Designing a nanobody against a SiaC family protein

The nanobody covers a mostly helical surface on a SiaC family regulatory phosphoprotein domain-containing protein from Bacteroidota. One helical stretch presents hydrophobic side chains alongside a serine and a lysine. Another mixes hydrophobic residues with many acidic ones, and a loop adds a tyrosine and a phenylalanine. All structures here are predicted, and every outcome is computed from the modelled interface rather than measured.

Target sequence: MEKLIIQPTHLTPEIKFSPDENIFTISGMSAPEDVRALYYPVIEWMNKFHEEALNGNFKVFNENNPLIFKIDLNYFNSASAKFLFDILLGLKKVADTGIPSIIEWYYEEDDIDMKEAGEDIAELVEMELKYIIKPSQT

Starting nanobody, the first running best: DVQLQASGGGSVQAGGSLRLSCVASQNLSDFFIFGWYRQVPGSQRERVALIMGKYTVYAGSVEGRFTISRDNAKNSIYLQMNNLKPEDSAVYYCRARSDREYWGQGTQVTVSS

Modelled complex:
């Protein structure tokens, strides 16, 4: 399956999905001027990833080598949140095919709002996230 | 400045119904998650219901009895509470989330046996 690589800008995240390398990362800032232009390719990639998983692909992922998906955003606006929700729903579908998955939600030590945003989204998606503290920059 | 005003609390007998309202000072499209929470004195505030777009989730103790909804035209979030029980007695708070969270003032719900 082809990689998805989206380079960051000042207002948009780096997105790097590479199943062969077990790299699944969304990082930086998400305040795009055109949220659909950024995230529709990501959703399309996730749909294909789910199709490949249904076909029995990606057996390299197992209990000792799970799929690790990292959401490491310093900021996201409300429009981006709706697409992050859809990405997590796509990951839930992939996990439901039998791929062991860990979803990591990063937040700075003093950014309780970011942690709580992850908790709210996780409740609505009905998924468990692993919350990872990173040092705050002062 | 975001303000949320909660109302609709009161006293009701067990088995009764109440509808809580929360009016936002800004367009509801500025937020992505809304919720209702409740607190009994001496306890932590607990989540009752969340809504994001068409998706909802409820605390197990209220599922099937409570319904969260929104009306964008009225900048309002609602909690319809049916078949109320004494254990539903609490102060109820509405919440809205964008890049940060905002809370309304509480509205008291008292359910008598």
């Amino acid at each position: 399956m082809e990689k998805l690589i989206i380079q960051p800008t000042h207002l948009t995240p780096e997105i790097k999905f590479s199943p062969d390398e077990n790299i699944f990362t969304i990082s930086g800032m998400s305040a795009p001027e055109d949220v659909r232009a950024l995230y529709y390719p990501v959703i399309e990639w996730m749909n294909k990833f789910h199709e490949e998983a249904l076909n029995g692909n990606f057996k390299v992922f197992n209990e000792n080598n799970p799929l690790i998906f990292k959401i490491d955003l310093n900021y996201f606006n409300s429009a981006s949140a709706k697409f992050l929700f859809d990405i997590l729903l796509g990951l839930k579908k992939v996990a439901d095919t039998g791929i062991p998955s860990i979803i990591e939600w990063y937040y700075e030590e003093d950014d309780i709002d970011m942690k709580e945003a992850g908790e709210d989204i996780a409740e609505l998606v009905e998924m468990e996230l692993k919350y990872i503290i990173k040092p705050s920059q002062t | 400045d975001v303000q949320l005003q909660a109302s609709g609390g009161g006293s009701v007998q067990a088995g009764g119904s109440l509808r809580l309202s929360c009016v936002a000072s800004q367009n509801l499209s500025d937020f992505f998650i809304f919720g209702w929470y409740r607190q009994v004195p001496g306890s932590q505030r607990e989540r009752v219901a969340l809504i994001m777009g068409k998706y909802t989730v409820y605390a197990g103790s209220v599922e099937g009895r409570f319904t969260i909804s929104r009306d964008n035209a009225k900048n309002s979030i609602y909690l319809q509470m049916n078949n109320l029980k004494p254990e539903d007695s609490a102060v109820y708070y509405c919440r809205a989330r964008s890049d940060r969270e905002y809370w309304g003032q509480g509205t008291q719900v008292t359910v008598s046996s």

Residues are numbered sequentially along each chain, not by an antibody numbering scheme.

1. What happens with Asp30→Asn and Phe32→His in the binder's CDR1? The backbone of Asp30 hydrogen-bonds to target Ser78, while Phe32 nestles among target Phe76, Ser78, Ala81 and Ile121. The pair is predicted to destabilize the complex greatly and is dropped. The mutant cannot be placed reliably on the target, so its contacts are unknown. A smaller, more polar histidine may suit that largely hydrophobic patch poorly, though the edits are not tested separately.

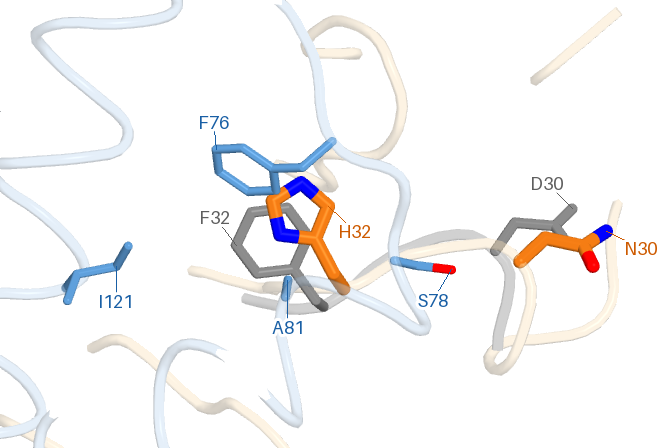
Phe32→His and Asp30→Asn are shown with target Phe76, Ser78, Ala81 and Ile121, with old side chains in gray, new ones in orange and target residues in blue. These views use one predicted model apiece and draw its polar contacts as dashes; a bond that most other predictions lack is treated as absent in the text.

2. How does Phe31→Val in CDR1 fare? The original ring only grazes target Ser78. This edit is predicted to destabilize the complex, so the starting design stands. Val31 rests against Ser78, but hydrogen bonds disappear between binder Asp30 and Ser78 and between binder Arg97 and the backbone of target Asp113. The phenylalanine may help shape the loop despite making little contact itself.

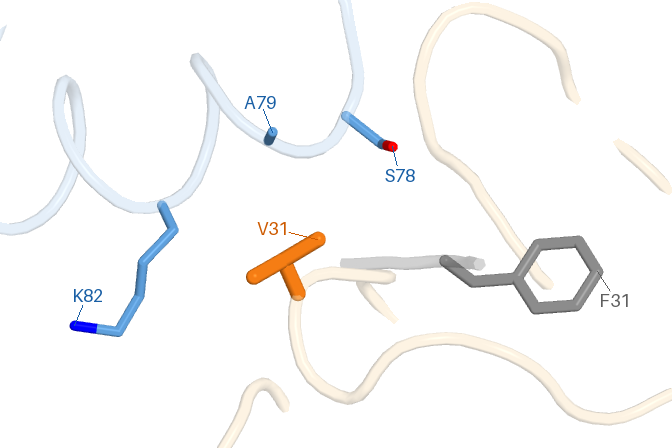
Phe31→Val is shown with target Ser78, Ala79 and Lys82, with the old binder overlaid on the new pose.

3. What about Asp30→Asn together with Met52→Ala in CDR2? Asp30 bonds to target Ser78, and Met52 lies across target Ala81, Lys82, Phe85 and Leu124. The prediction is a less stable complex, and neither edit is kept. Asn30 retains the backbone bond, while Ala52 reaches only Phe85 and Leu124. Lost hydrophobic bulk at position 52 is the likelier cause, although this mutant does not isolate it.

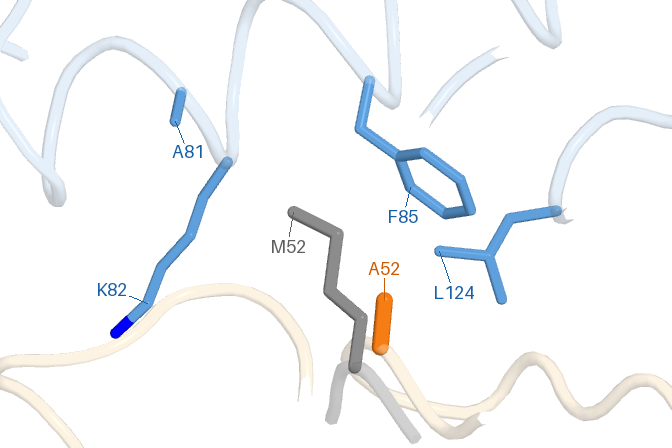
Met52→Ala is shown with target Ala81, Lys82, Phe85 and Leu124.

4. What follows from Leu50→Trp and Thr56→Ala in CDR2, plus Arg97→Lys in CDR3? Leu50 presses on target Leu124, which Thr56 merely brushes. Arg97 forms salt bridges with target Glu116 and Asp120, lies against Glu116 and Ala117, and bonds to the Asp113 backbone. Together the edits are predicted to destabilize the complex severely, and all are discarded. No dependable binding arrangement emerges. Tryptophan may crowd the helix, and lysine may not reproduce arginine's spread of polar contacts.

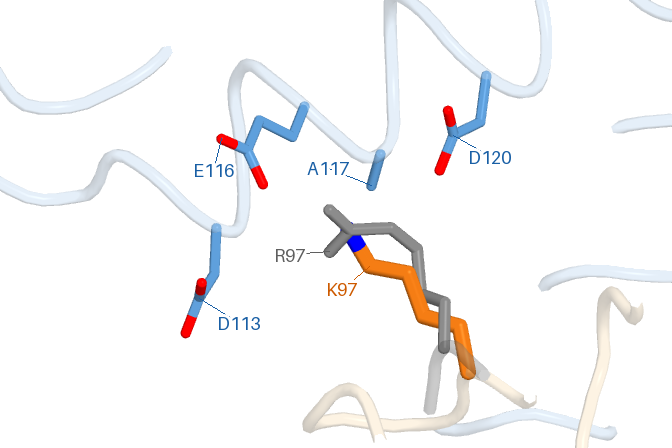
Arg97→Lys is shown with target Asp113, Glu116, Ala117 and Asp120.

5. What does Val57→Ala in CDR2 do? The valine sits against target Leu124. The edit is predicted to stabilize the complex, and this mutant becomes the running best. Ala57 touches both Glu123 and Leu124, and binder Leu50 gains contact with target Asp120, although binder Arg97 loses its bond to the Asp113 backbone. A smaller side chain probably lets this part of the nanobody settle closer to the helix.

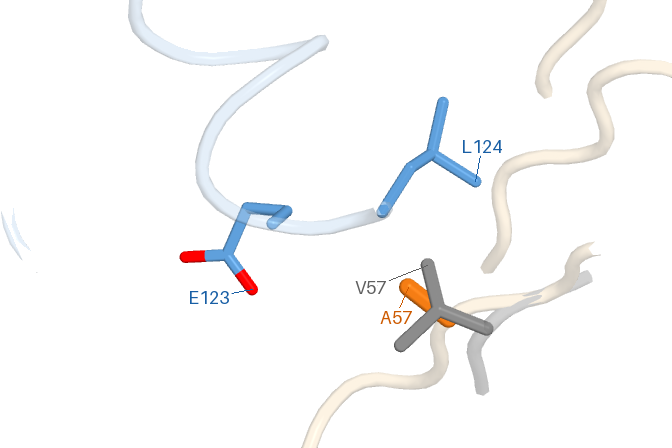
Val57→Ala is shown with target Glu123 and Leu124.

6. How does the complex respond to Gly53→Asp in CDR2? The glycine makes no lasting contact with the target. Stabilization is predicted, so Asp53 joins Ala57 in the running best. The aspartate has no lasting contact either, but binder Arg97 regains its bond to the backbone of target Asp113. The effect may be indirect, perhaps through a less flexible loop.

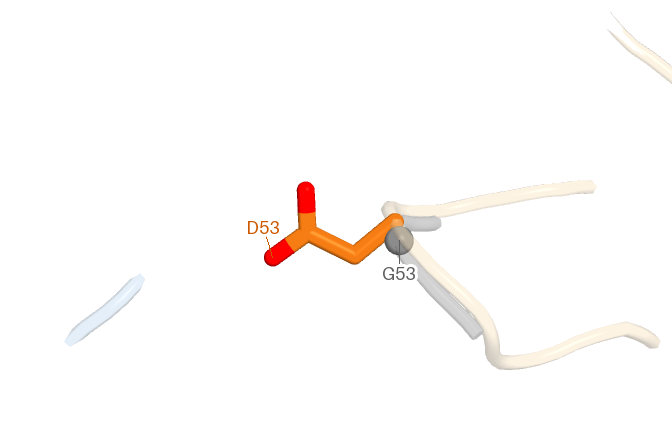
Gly53→Asp is shown, with no target residue near enough to draw.

7. What comes of Asp30→Pro in CDR1? Asp30 reaches target Ser78 through a backbone hydrogen bond. Proline is predicted to destabilize the complex and is not adopted. Position 30 loses its hold on the target, binder Phe32 parts from Phe76 and Ala81, and binder Met52 leaves Lys82, while binder Phe31 moves against Ser78 and Lys82. Proline lacks an amide hydrogen and restricts the backbone, which plausibly explains both the missing bond and the shifted contacts.

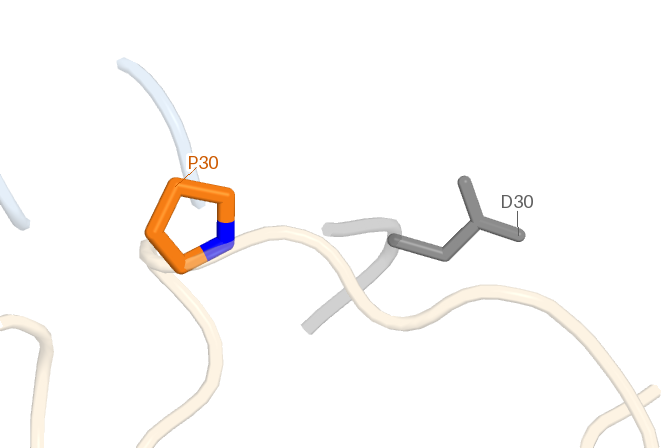
Asp30→Pro is shown with the old binder overlaid on the new pose and no target residue near enough to draw.

8. And what of Asp30→Gln? The starting point is again the aspartate with its backbone bond to target Ser78. Predicted stability is essentially unchanged, and the running best keeps Asp30. Gln30 makes the same bond, suggesting that the main chain matters more here than side-chain charge or length.

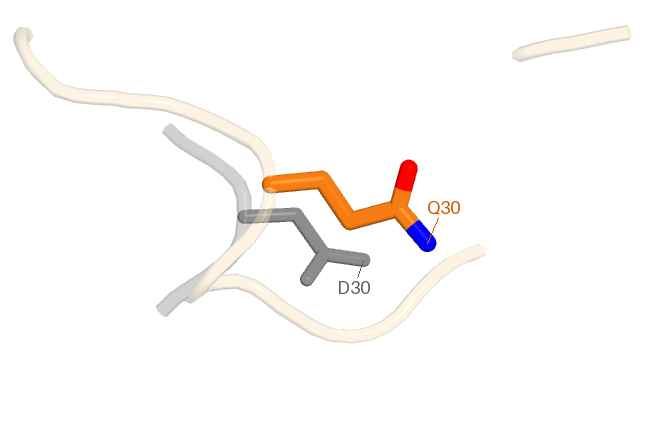
Asp30→Gln is shown, with no target residue near enough to draw.

9. How do Tyr55→Ile and Ala57→Tyr in CDR2 fare together? Tyr55 leans on target Phe85 and Leu89, and Ala57 on target Glu123 and Leu124. A large destabilization is predicted, so both edits are set aside. Ile55 keeps Phe85 but trades Leu89 for Leu124, and Tyr57 touches only Glu123. A bulky ring at 57 may undo the close fit that alanine allows, and the shorter reach at 55 could also contribute.

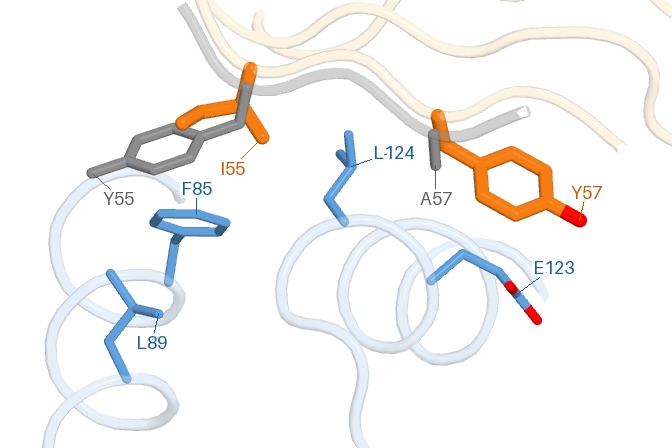
Tyr55→Ile and Ala57→Tyr are shown with target Phe85, Leu89, Glu123 and Leu124.

10. What is the effect of Leu50→Glu with Arg97→Tyr? Binder Leu50 now contacts target Asp120, Glu123 and Leu124, while binder Arg97 engages Asp113, Glu116, Ala117 and Asp120. This combination is predicted to destabilize the complex sharply and goes no further. The mutant has no trustworthy placement from which to read contacts. Adding a negative charge and removing a positive one, both opposite an acidic surface, is a likely reason, but their shares are unknown.

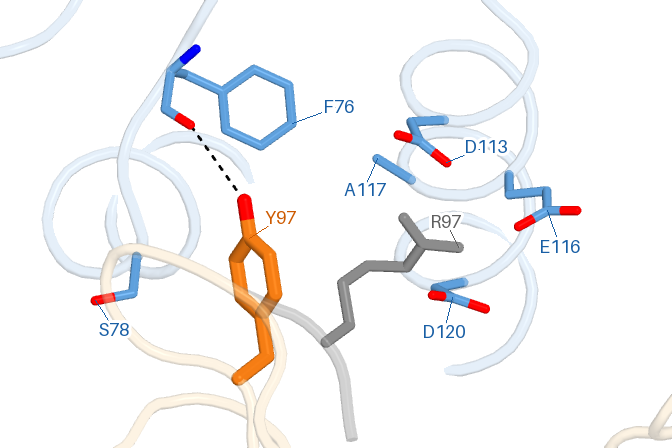
Arg97→Tyr is shown with target Phe76, Ser78, Asp113, Glu116, Ala117 and Asp120.

11. What happens with Leu50→Phe and Ile51→Leu in CDR2? Leu50 meets target Asp120, Glu123 and Leu124, whereas Ile51 just skims Leu124. The complex is predicted to be much less stable, and the running best stays. Phe50 loses Asp120, and Leu51 has no lasting contact. Binder Ala57 lifts off Glu123 and Leu124, and binder Met52 exchanges Lys82 for Ala81. The larger ring may prop CDR2 away from the helix, though the edit at 51 could also disturb it.

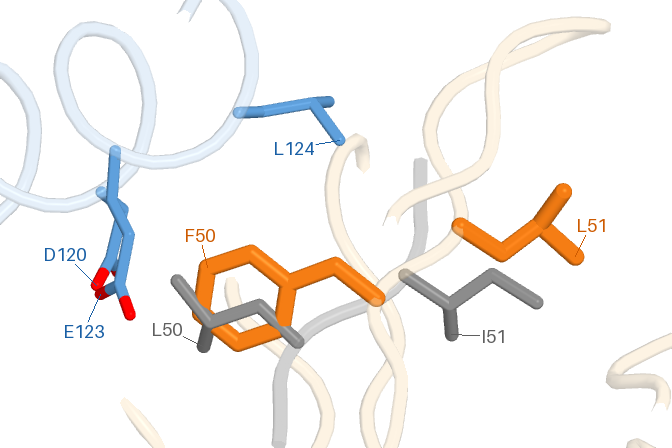
Leu50→Phe and Ile51→Leu are shown with target Asp120, Glu123 and Leu124.

12. What does Leu50→Asn do on its own? The leucine still lies against target Asp120, Glu123 and Leu124. The edit is predicted to leave stability about the same, and Leu50 remains. Asn50 keeps Leu124, gives up Asp120 and hydrogen-bonds to Glu123. The new bond may offset lost packing, so a neutral polar residue of similar size seems acceptable here.

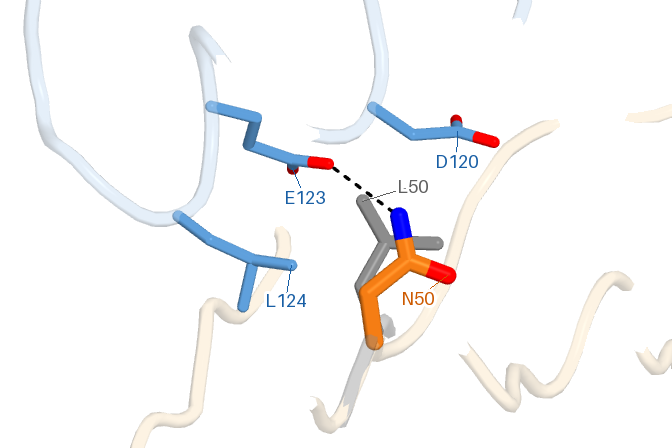
Leu50→Asn is shown with target Asp120, Glu123 and Leu124.

13. What results from Asp30→Asn, Lys54→Glu and Glu101→Ala, one in each CDR? Asp30 bonds to target Ser78, Lys54 has no lasting contact, and Glu101 sits near the similarly charged target Asp113 and Glu116. These edits are predicted to stabilize the complex, and all enter the running best. Asn30 preserves its bond, and Glu54 stays out of steady contact. The backbone of Ala101 hydrogen-bonds to Asp113, which also gains a salt bridge with binder Arg97. Relief of charge repulsion at 101 is a plausible explanation, but no edit is isolated.

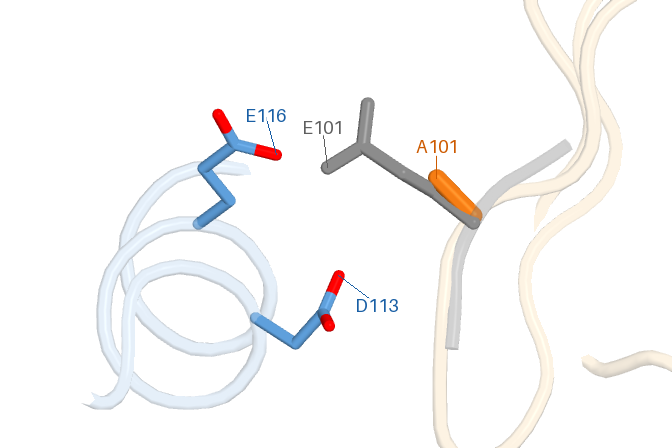
Glu101→Ala is shown with target Asp113 and Glu116.

14. How do Ile33→Val in CDR1 and Met52→Leu in CDR2 turn out? Ile33 touches target Asp120 and Leu124, and Met52 now touches Lys82, Phe85 and Leu124. The pair is predicted to stabilize the complex and is carried forward. Val33 retains only Asp120, while Leu52 retains Phe85 and Leu124, so the contacts alone do not explain the gain. Leucine has the same partners as the earlier alanine at 52 but may fill the space better, and the valine's share is unknown.

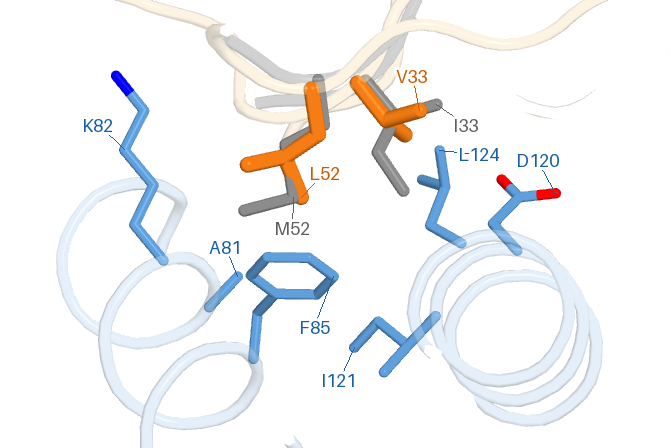
Met52→Leu and Ile33→Val are shown with target Ala81, Lys82, Phe85, Asp120, Ile121 and Leu124.

15. What does Asn30→Thr in CDR1 bring? The asparagine's backbone bonds to target Ser78. No appreciable change in stability is predicted, and Asn30 stays. Thr30 forms the same bond, as aspartate and glutamine do, again pointing to a main-chain role that proline cannot fill.

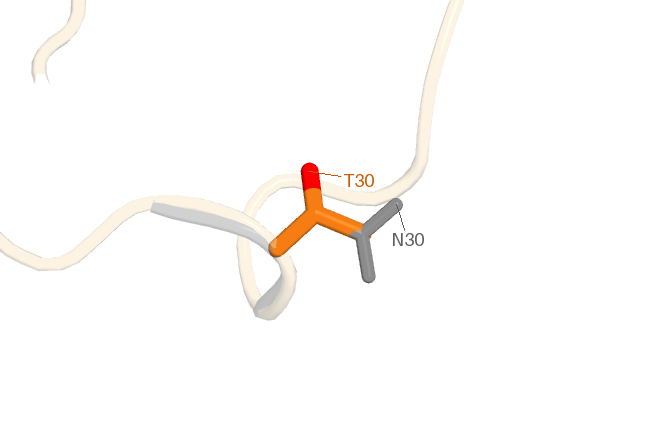
Asn30→Thr is shown, with no target residue near enough to draw.

The best design overall is mutant 14, which carries Asp30→Asn, Ile33→Val, Met52→Leu, Gly53→Asp, Lys54→Glu, Val57→Ala and Glu101→Ala. Its complex is predicted to be far more stable than the starting one, and its interface is modelled with confidence.

Final nanobody: DVQLQASGGGSVQAGGSLRLSCVASQNLSNFFVFGWYRQVPGSQRERVALILDEYTAYAGSVEGRFTISRDNAKNSIYLQMNNLKPEDSAVYYCRARSDRAYWGQGTQVTVSS

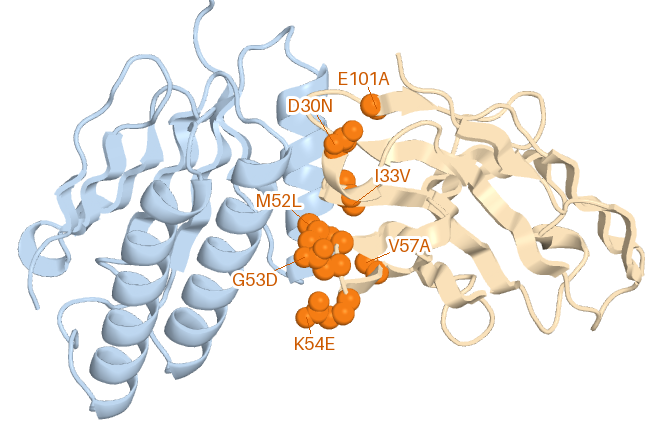
The whole final complex is shown with the target in pale blue, the binder in pale orange and the side chains that differ from the start as orange spheres.

Against this target, the predictions favor positive charge facing the acidic helix. Binder Arg97 pairs with target Asp113, Glu116 and Asp120, binder Arg95 with Asp120, and framework Arg47 with Glu123, while nearby binder position 101 is small and neutral. They also favor aromatic and aliphatic cover for the hydrophobic surface: binder Phe32 on target Phe76, Ala81 and Ile121, binder Leu52 on Phe85 and Leu124, and binder Tyr55 on Phe85 and Leu89.

Elsewhere on the binder, the predictions favor alanine at 57, a medium-sized neutral residue at 50, and a backbone at 30 that can bond to target Ser78. Phe31 and Asp53 are preferred despite little or no direct contact. Proline at 30 and valine at 31 are best avoided. With less certainty, because the edits come in combination, the predictions also argue against histidine at 32, large rings at 50 or 57, acids at 50 or 101, alanine at 52, and replacing Tyr55 or Arg97.